# Editing an antibody Fv against aminoglycoside phosphotransferase

An arginine on a helix of aminoglycoside phosphotransferase met both chains of the starting antibody, with a hydrogen bond to VH and a salt bridge to VL. Nothing here was tested at the bench: all structures and binding effects were computed.

Target: MVTDTELIARAALAYLRTVGAAEPDLTRSRVVTGPTGTRYAALASSSGVPLIVYRFDPSGGQLRALKGVPEPVRSAYAAPDTAAA

Starting Fv: VH: EVQLVQSGAEVKKPGASVKVSCKASGYTFTDYVMHWVRQAPGQGLEWIGGIIPVNGTTKYRQKFQGRVTMTADTSTSTVYMELSSLRSEDTAVYYCARTDILAVNIKDLREDVVWGQGTLVTVSS VL: DVQVTQSPSSLSASVGDRVTITCRSSQSLLSSLGIDFLSWYLHKPGKAPQLLIYEASNRASGVPDRFSGSGSGTDFTLTISSLQPEDFATYYCMQSRSHPWTFGQGTKVEIK

Here is the predicted structure of the unmutated complex.
């Protein structure tokens, strides 16, 4: 089972290879699980704004960057305690 | 097979513009980042900038800001670099290069860089 | 801008020699992930650059074992343990820790 910490680390590495990469704040970056169980690695700025979101495909072990912020992630980052356990 | 095929050599006058194309094949175009690098005769390699085709984000080296525009056409899987107000020091071989940011296998995060064949741009004074 | 400076600018060597090229960065290339964003490229006239080493010490796919990278932070080394005829080229380090990405001035390795 790929841990949330592993997904975030791998997504951050991929993002830092990009032309536009601001360094993500790992304390604000987290995995969000959607209603169907899909896991998203959301990389966020120090202000808590999503920079880029990766969708995890467990069958292939792949992370794919999305064009935008999917609803489960948007909702998670709109909540008052986004750092809650 | 992943390939980047660039447009042919160009000869331009000072003050003109040039638009170099880089057509991608063999992979999902919007899953990757495209960079542009040049080498002037007798000089080292110089990064010009890059573009993230999936969302259109660009970043340019400051010396080119205002003279360079990078665009992506996802319908043709092609990236363009346009350089305006050409000077003799812009004479160089221009390369596009793709890096792997999206379809990374979590078990293998090896960096995979693919280069175009290069495009000679000559600016004759 | 982060400057990367190579030493030497050129060298002459024979097949079988051990070759060492250094790269020094004006700022640390070590990220918050514990990864150094320093790459080494080989470039021959008329060819596209070829990635040899990424993240300071990882060999790119298809790169022979005689190439190795080492170092962290500001000081990095490319080593060719036994130079082969196809290794006569210009070598560049490149930092990708911060924008703009910058290349060293190059080290030309010539046949003695």
């Amino acid at each position: 089972m790929v841990t949330d910490t592993e997904l975030i680390a791998r997504a951050a590495l991929a993002y830092l290879r990009t032309v536009g990469a601001a360094e993500p704040d790992l304390t604000r970056s987290r995995v969000v699980t959607g209603p169907t169980g899909t896991r998203y690695a959301a990389l966020a700025s120090s202000s808590g704004v999503p920079l880029i979101v990766y969708r995890f495909d467990p069958s292939g072990g792949q992370l794919r960057a999305l064009k935008g912020v999917p609803e489960p992630v948007r909702s998670a980052y709109a909540a008052p305690d986004t750092a809650a356990a | 097979e992943v390939q980047l095929v660039q447009s042919g050599a160009e000869v331009k006058k000072p003050g003109a513009s040039v638009k170099v194309s880089c057509k991608a094949s063999g992979y999902t175009f919007t899953d990757y980042v495209m960079h542009w690098v040049r080498q002037a005769p007798g000089q080292g390699l110089e990064w010009i900038g890059g573009i993230i085709p999936v969302n259109g984000t660009t970043k340019y080296r400051q010396k080119f800001q205002g003279r360079v525009t990078m665009t992506a056409d996802t319908s043709t899987s092609t990236v363009y670099m346009e350089l305006s107000s050409l000077r003799s020091e812009d004479t160089a071989v221009y390369y596009c290069a793709r890096t792997d940011i999206l379809a990374v296998n979590i078990k293998d995060l090896r960096e995979d860089v693919v280069w175009g064949q290069g495009t000679l741009v000559t600016v004759s004074s | 801008d982060v400057q990367v400076t190579q030493s030497p600018s050129s060298l002459s060597a024979s097949v079988g020699d051990r070759v060492t090229i250094t790269c020094r960065s004006s700022q640390s290339l070590l990220s918050s992930l514990g990864i150094d964003f320093l790459s080494w490229y080989l470039h021959k006239p008329g060819k596209a650059p070829q990635l040899l080493i990424y993240e300071a010490s990882n060999r790119a796919s298809g790169v022979p074992d005689r190439f190795s990278g080492s170092g962290s932070g500001t000081d990095f080394t490319l080593t060719i343990s036994s130079l082969q005829p196809e290794d006569f080229a210009t070598y560049y380090c490149m930092q990708s820790r911060s924008h703009p990405w910058t290349f060293g001035q190059g080290t030309k390795v010539e046949i003695k």

Numbering ran sequentially along each chain, not by an antibody scheme. Below, antibody residues carry VH or VL, and unprefixed residues belong to the target. Each variant was built on the best design so far, the parent sequence, and its edits were kept only if it outranked that parent.

## VH I106 to L, VL S32 to I, VL H99 to S

The first variant changed I to L at VH position 106, S to I at VL position 32 and H to S at VL position 99. The isoleucine had nestled among V2, L7, R10, F56 and G61, while serine hydrogen-bonded to E23 and histidine to V19.

Predicted binding showed no gain and no loss. VH L106 dropped L7 and F56, VL I32 lay against E23, P24 and L26, and VL S99 only grazed V19. Small effects may have cancelled.

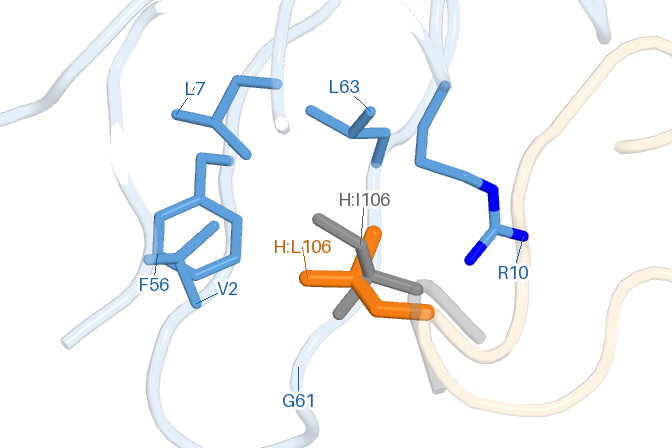
I to L at VH position 106 near V2, L7, R10 and F56, with the old side chain gray, the new orange and the target blue. In every panel, a dashed line is a polar contact in that particular model; only those that persist from model to model count as bonds in the text.

## VH V54 to L, VH I101 to G, VL S32 to I

VH took V to L at position 54 and I to G at position 101, alongside S to I at VL position 32. Valine had touched K67, isoleucine R17 and T18, and serine E23.

Together, these edits greatly improved predicted affinity, giving a new parent sequence. VH L54 spanned A65 to K67, the VH G101 backbone hydrogen-bonded to target Y54, and VL I32 again reached P24 and L26. Nearby, VH A103 and VH V104 gained contacts, so glycine may have let CDR-H3 settle closer, although no edit was isolated.

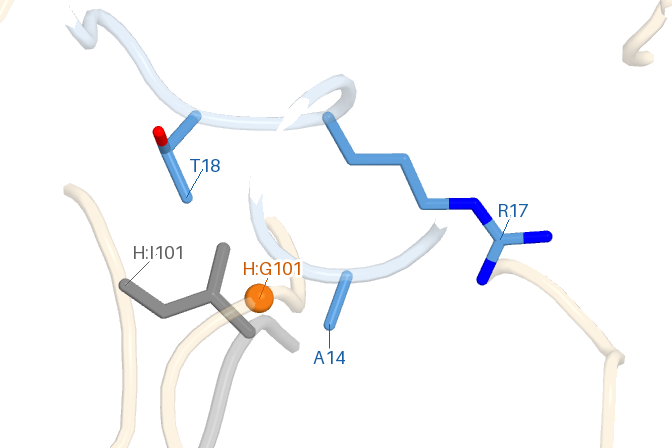
I to G at VH position 101, beside A14, R17 and T18.

## VH L102 to R, VL E55 to M, VL H99 to Y

Next came L to R at VH position 102, E to M at VL position 55 and H to Y at VL position 99. Leucine had rested on A65, glutamate had paired with R17, and histidine had touched V19.

The modelled consequence for complex formation was a large loss. VH R102 sat near the equally positive R64, VL M55 gave up the salt bridge, and VL Y99 reached T18. Poorer charge matching was a plausible cause.

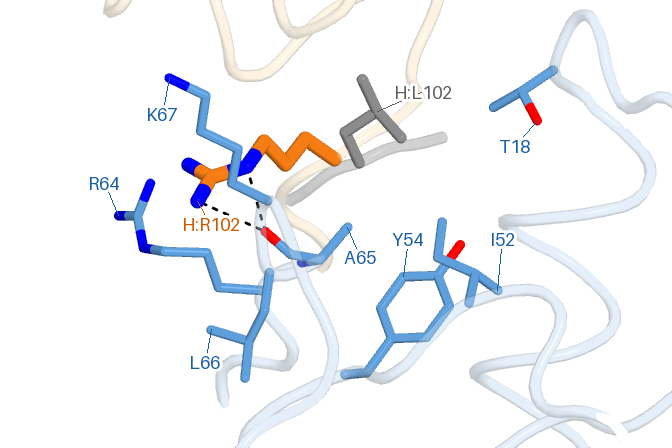
L to R at VH position 102, near R64 and A65.

## VH V33 to W, VH I51 to L

This VH variant combined V to W at position 33 with I to L at position 51. Valine had covered T18 and V19, while isoleucine only brushed V19.

It was dropped, with weaker predicted binding. VH W33 kept only T18, VH L51 made no lasting contact, and VH I52 lost V19. The bulky indole probably crowded this corner.

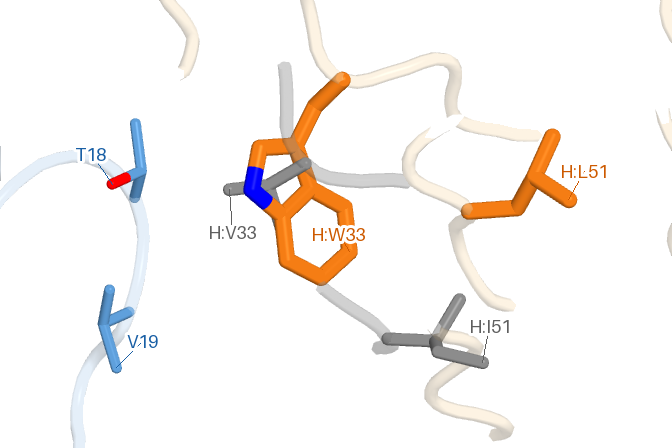
V to W at VH position 33 and I to L at VH position 51, with T18 and V19.

## VH G50 to L, VL F37 to Y, VL W101 to Y

G to L at VH position 50 accompanied F to Y at VL position 37 and W to Y at VL position 101. Phenylalanine had leaned on L13 and L16, while glycine skimmed V19 and tryptophan skimmed R17 and T18.

These edits compromised computed affinity. VL Y37 lost L13, VH L50 hardly reached T18, and two VH residues left V19. A new hydrogen bond from VL Y101 to the R17 backbone apparently could not repay the lost nonpolar packing.

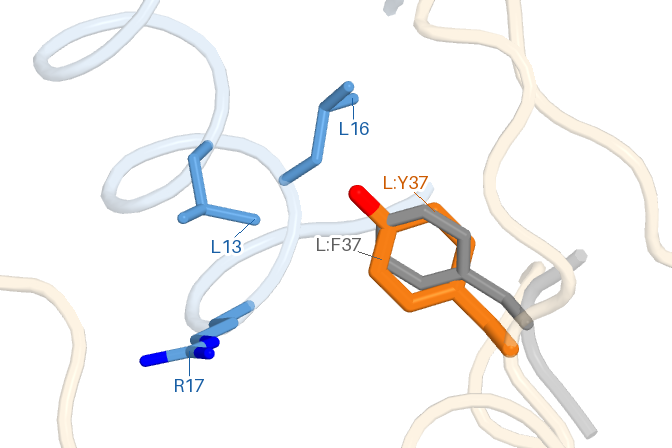
F to Y at VL position 37, beside L13, L16 and R17.

## VH G101 to I, VH N105 to S

In VH, G to I at position 101 joined N to S at position 105. Glycine had hydrogen-bonded to target Y54, and asparagine to R10 and G60.

The predicted result was a large loss of binding. VH I101 touched A14, R17 and T18 but lacked the Y54 bond, and VH S105 lost G60. Backbone placement seemed to matter more than added packing, though either edit could have been responsible.

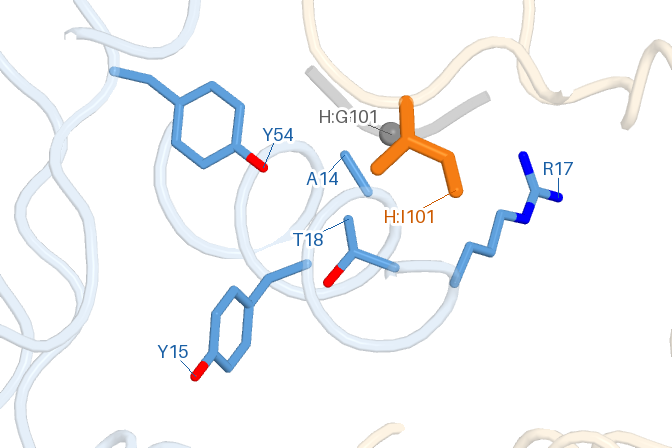
G to I at VH position 101, among A14, R17, T18 and Y54.

## VH L109 to V, VL I32 to V, VL S96 to V

The edits were L to V at VH position 109, I to V at VL position 32 and S to V at VL position 96. Leucine had contacted R10, L13 and R17, isoleucine had covered E23, P24 and L26, and serine had grazed L16.

The variant neither gained nor lost predicted affinity. VL V32 traded P24 for a backbone hydrogen bond to E23, and the other valines kept their predecessors' contacts, which probably explained the tie.

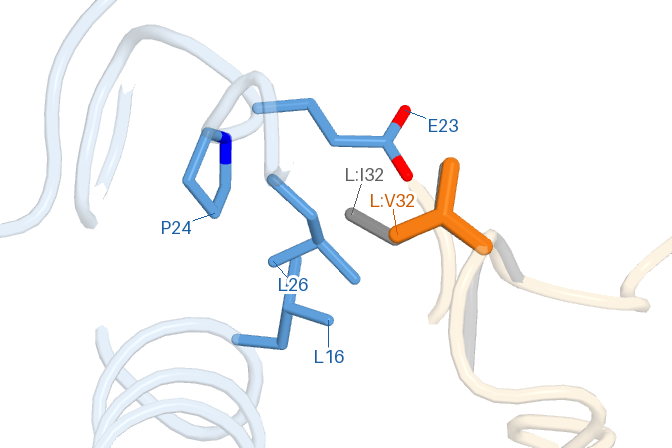
I to V at VL position 32, near E23, P24 and L26.

## VH G101 to A, VH I106 to R, VH E111 to M

VH received G to A at position 101, I to R at position 106 and E to M at position 111. Glycine had bonded to target Y54, isoleucine had lain among V2, L7, R10 and G61, and glutamate had touched R17.

Introduced together, they severely reduced expected affinity. VH A101 lost the Y54 bond, VH R106 brought positive charge beside R10, and VH M111 scarcely met R17. Repulsion and a shifted loop may both have contributed.

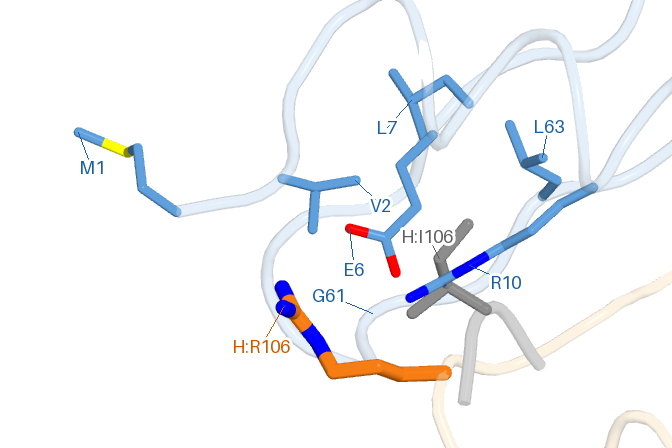
I to R at VH position 106, near V2, L7 and R10.

## VH I106 to N

A lone edit, I to N at VH position 106, replaced the side chain lying against V2, L7, R10 and G61.

The computed effect on binding was a loss. VH N106 hydrogen-bonded to R10 and kept its backbone bond to G61, but let go of V2 and L7. This patch appeared to prefer hydrocarbon to a polar group of similar size.

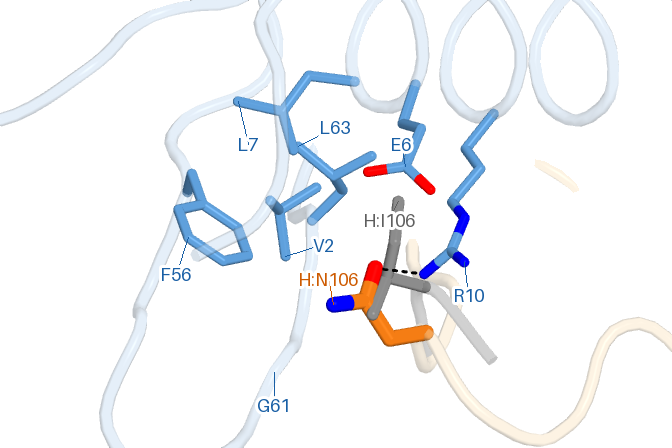
I to N at VH position 106, with V2, L7, R10 and G61.

## VH G101 to A, VH D108 to I

G to A at VH position 101 came with D to I at VH position 108. The old residues had made backbone hydrogen bonds to target Y54 and R10, respectively.

Predicted to bind less well, the variant was discarded. VH I108 kept its bond, whereas VH A101 lost Y54 and only brushed A14 and T18. Even a methyl group may have been too much there, although alanine was never tried alone.

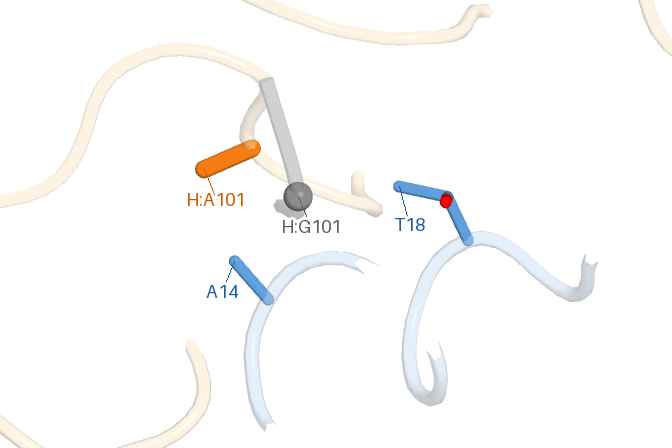
G to A at VH position 101, beside A14 and T18.

## VH N55 to D, VH L109 to D

Two acids entered VH, through N to D at position 55 and L to D at position 109. Asparagine had grazed K67, while leucine had touched R10 and L13 and bonded to R17 through its backbone.

Modelled affinity was conserved. VH D55 had no stable partner, and VH D109 retained all three. A backbone bond needs no particular side chain, which may explain the tolerance.

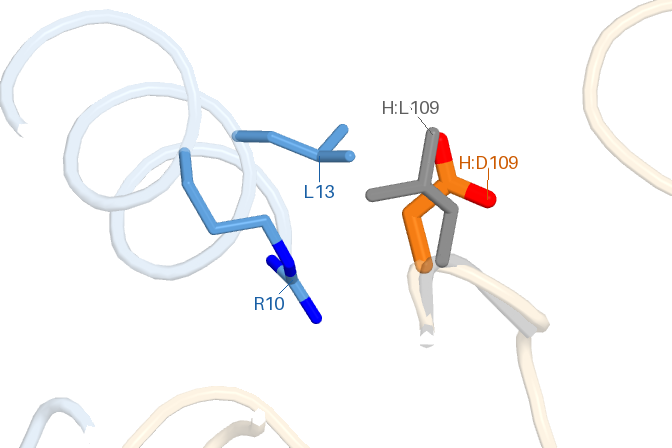
L to D at VH position 109, beside R10 and L13.

## VL H99 to A

H to A at VL position 99 removed a ring that had rested on V19.

The predicted consequence was a gain in binding, and this became the parent sequence. VL A99 made no persistent contact, but VH H35 and VH W47 now met V19. Trimming the ring probably let that valine seat against VH. Serine had brought no net gain here, but with other edits and an earlier parent.

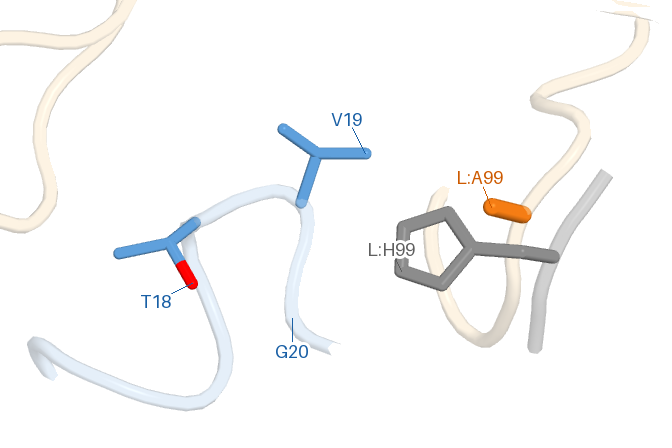
H to A at VL position 99, near T18, V19 and G20.

## VH V104 to I, VH L109 to V

This VH pair was V to I at position 104 and L to V at position 109. Valine had contacted R10, A14 and L63, and leucine R10, L13 and R17.

The variant was a keeper, predicted to bind better, and took over as the parent sequence. VH I104 added L13 while holding its backbone bond to L63, and VH V109 kept the same partners. Isoleucine's extra carbon may have filled a gap against the helix.

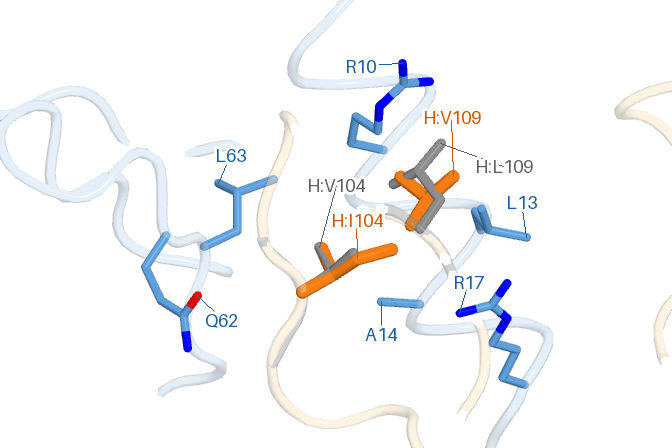
V to I at VH position 104 and L to V at VH position 109, with R10, L13, A14 and L63.

## VH D31 to L, VH H35 to F, VL S31 to F

D to L at VH position 31 and H to F at VH position 35 joined S to F at VL position 31. Aspartate had formed a salt bridge with R64, histidine had touched V19, and serine had skimmed L16.

The combination lowered predicted affinity. VL F31 spread over A12, L13 and L16, but VH L31 could not pair with R64's charge and VH F35 lost V19. Those losses likely outweighed the new packing.

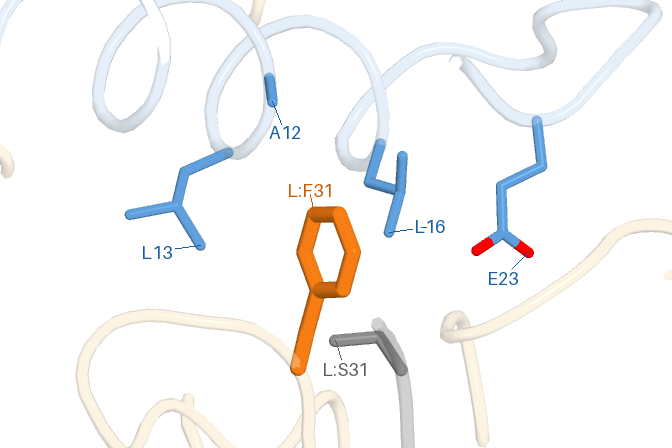
S to F at VL position 31, near A12, L13 and L16.

## VH I104 to V

I to V at VH position 104 shortened a side chain touching R10, L13, A14 and L63.

For complex formation, the prediction was a loss. VH V104 kept every partner except L13. Because VH V109 stayed in place, this comparison isolated the benefit of isoleucine, probably its longer reach.

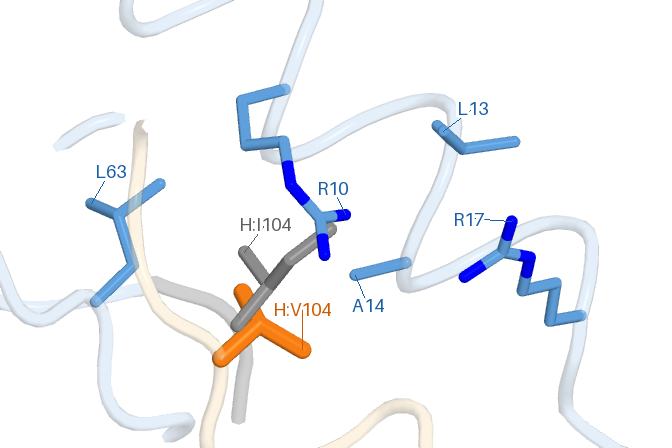
I to V at VH position 104, among R10, L13, A14 and L63.

## VH E111 to Y

E to Y at VH position 111 replaced an acid lying against R17.

The variant was predicted to bind no better and no worse. VH Y111 also lay against R17. The charge was perhaps dispensable because VH D100 and VL E55 already paired with that arginine.

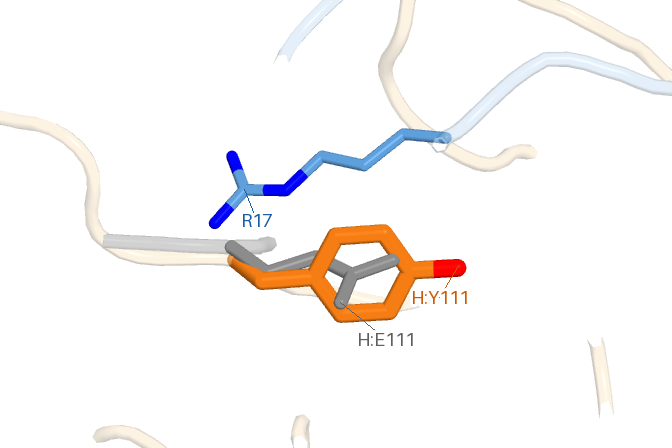
E to Y at VH position 111, beside R17.

## VH L54 to M

L to M at VH position 54 changed the residue covering A65, L66 and K67.

With this edit, expected affinity held steady. VH M54 covered the same stretch, suggesting that either medium-sized nonpolar side chain would serve.

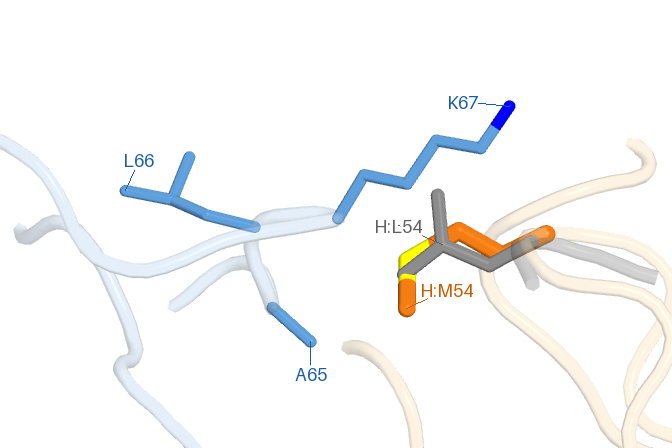
L to M at VH position 54, with A65, L66 and K67.

## VH L54 to W, VH I106 to Q, VH V109 to E

VH took L to W at position 54, I to Q at position 106 and V to E at position 109. Leucine had spanned A65 to K67, isoleucine had touched V2, R10, F56, G61 and L63, and valine had met R10, L13 and R17.

The modelled outcome was a large loss of binding. VH W54 lost L66, VH Q106 kept only a contact with G61, and VH E109 merely grazed R17. With backbone bonds gone too, this part of CDR-H3 seemed to have loosened, though the blame could not be divided.

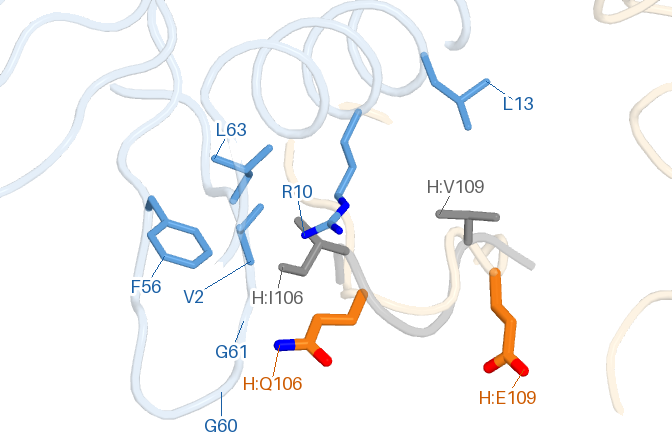
I to Q at VH position 106 and V to E at VH position 109, near V2, R10, L13 and G61.

## What the predictions favored

The best design came from the variant pairing V to I at VH position 104 with L to V at VH position 109. It inherited VH L54, VH G101, VL I32 and VL A99. It ranked far above the start in predicted binding, and its interface was modelled with confidence.

Final Fv: VH: EVQLVQSGAEVKKPGASVKVSCKASGYTFTDYVMHWVRQAPGQGLEWIGGIIPLNGTTKYRQKFQGRVTMTADTSTSTVYMELSSLRSEDTAVYYCARTDGLAINIKDVREDVVWGQGTLVTVSS VL: DVQVTQSPSSLSASVGDRVTITCRSSQSLLSILGIDFLSWYLHKPGKAPQLLIYEASNRASGVPDRFSGSGSGTDFTLTISSLQPEDFATYYCMQSRSAPWTFGQGTKVEIK

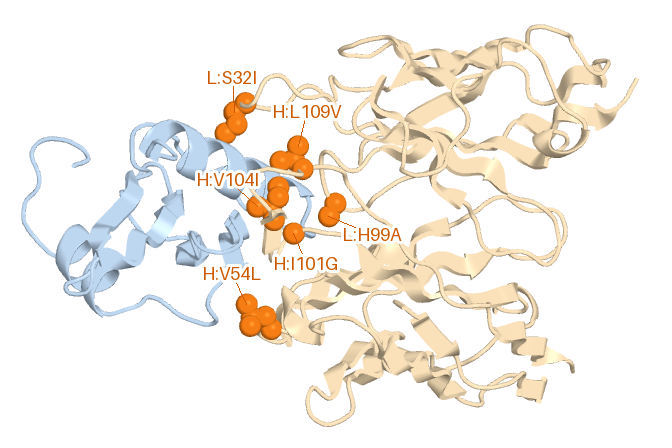
The final complex, with the target pale blue, the antibody pale orange and side chains differing from the start as orange spheres.

CDR-H3 carried much of the interface, hydrogen-bonding through its backbone to target Y54, G61, L63 and A65. The predictions favored glycine at VH position 101, isoleucine at VH position 104 and a branched nonpolar residue at VH position 106. VH position 109 accepted leucine, valine or aspartate, and VH position 111 glutamate or tyrosine.

Around that loop, the better-ranked designs had leucine or methionine at VH position 54, isoleucine or valine at VL position 32, and a small alanine at VL position 99. They also kept VH D31 opposite R64 and VL E55 opposite R17.

The predictions argued against a polar side chain at VH position 106. With less certainty, since those edits came in groups, they also disfavored any side chain at VH position 101, extra bulk around V19, and positive charge beside R10 or R64.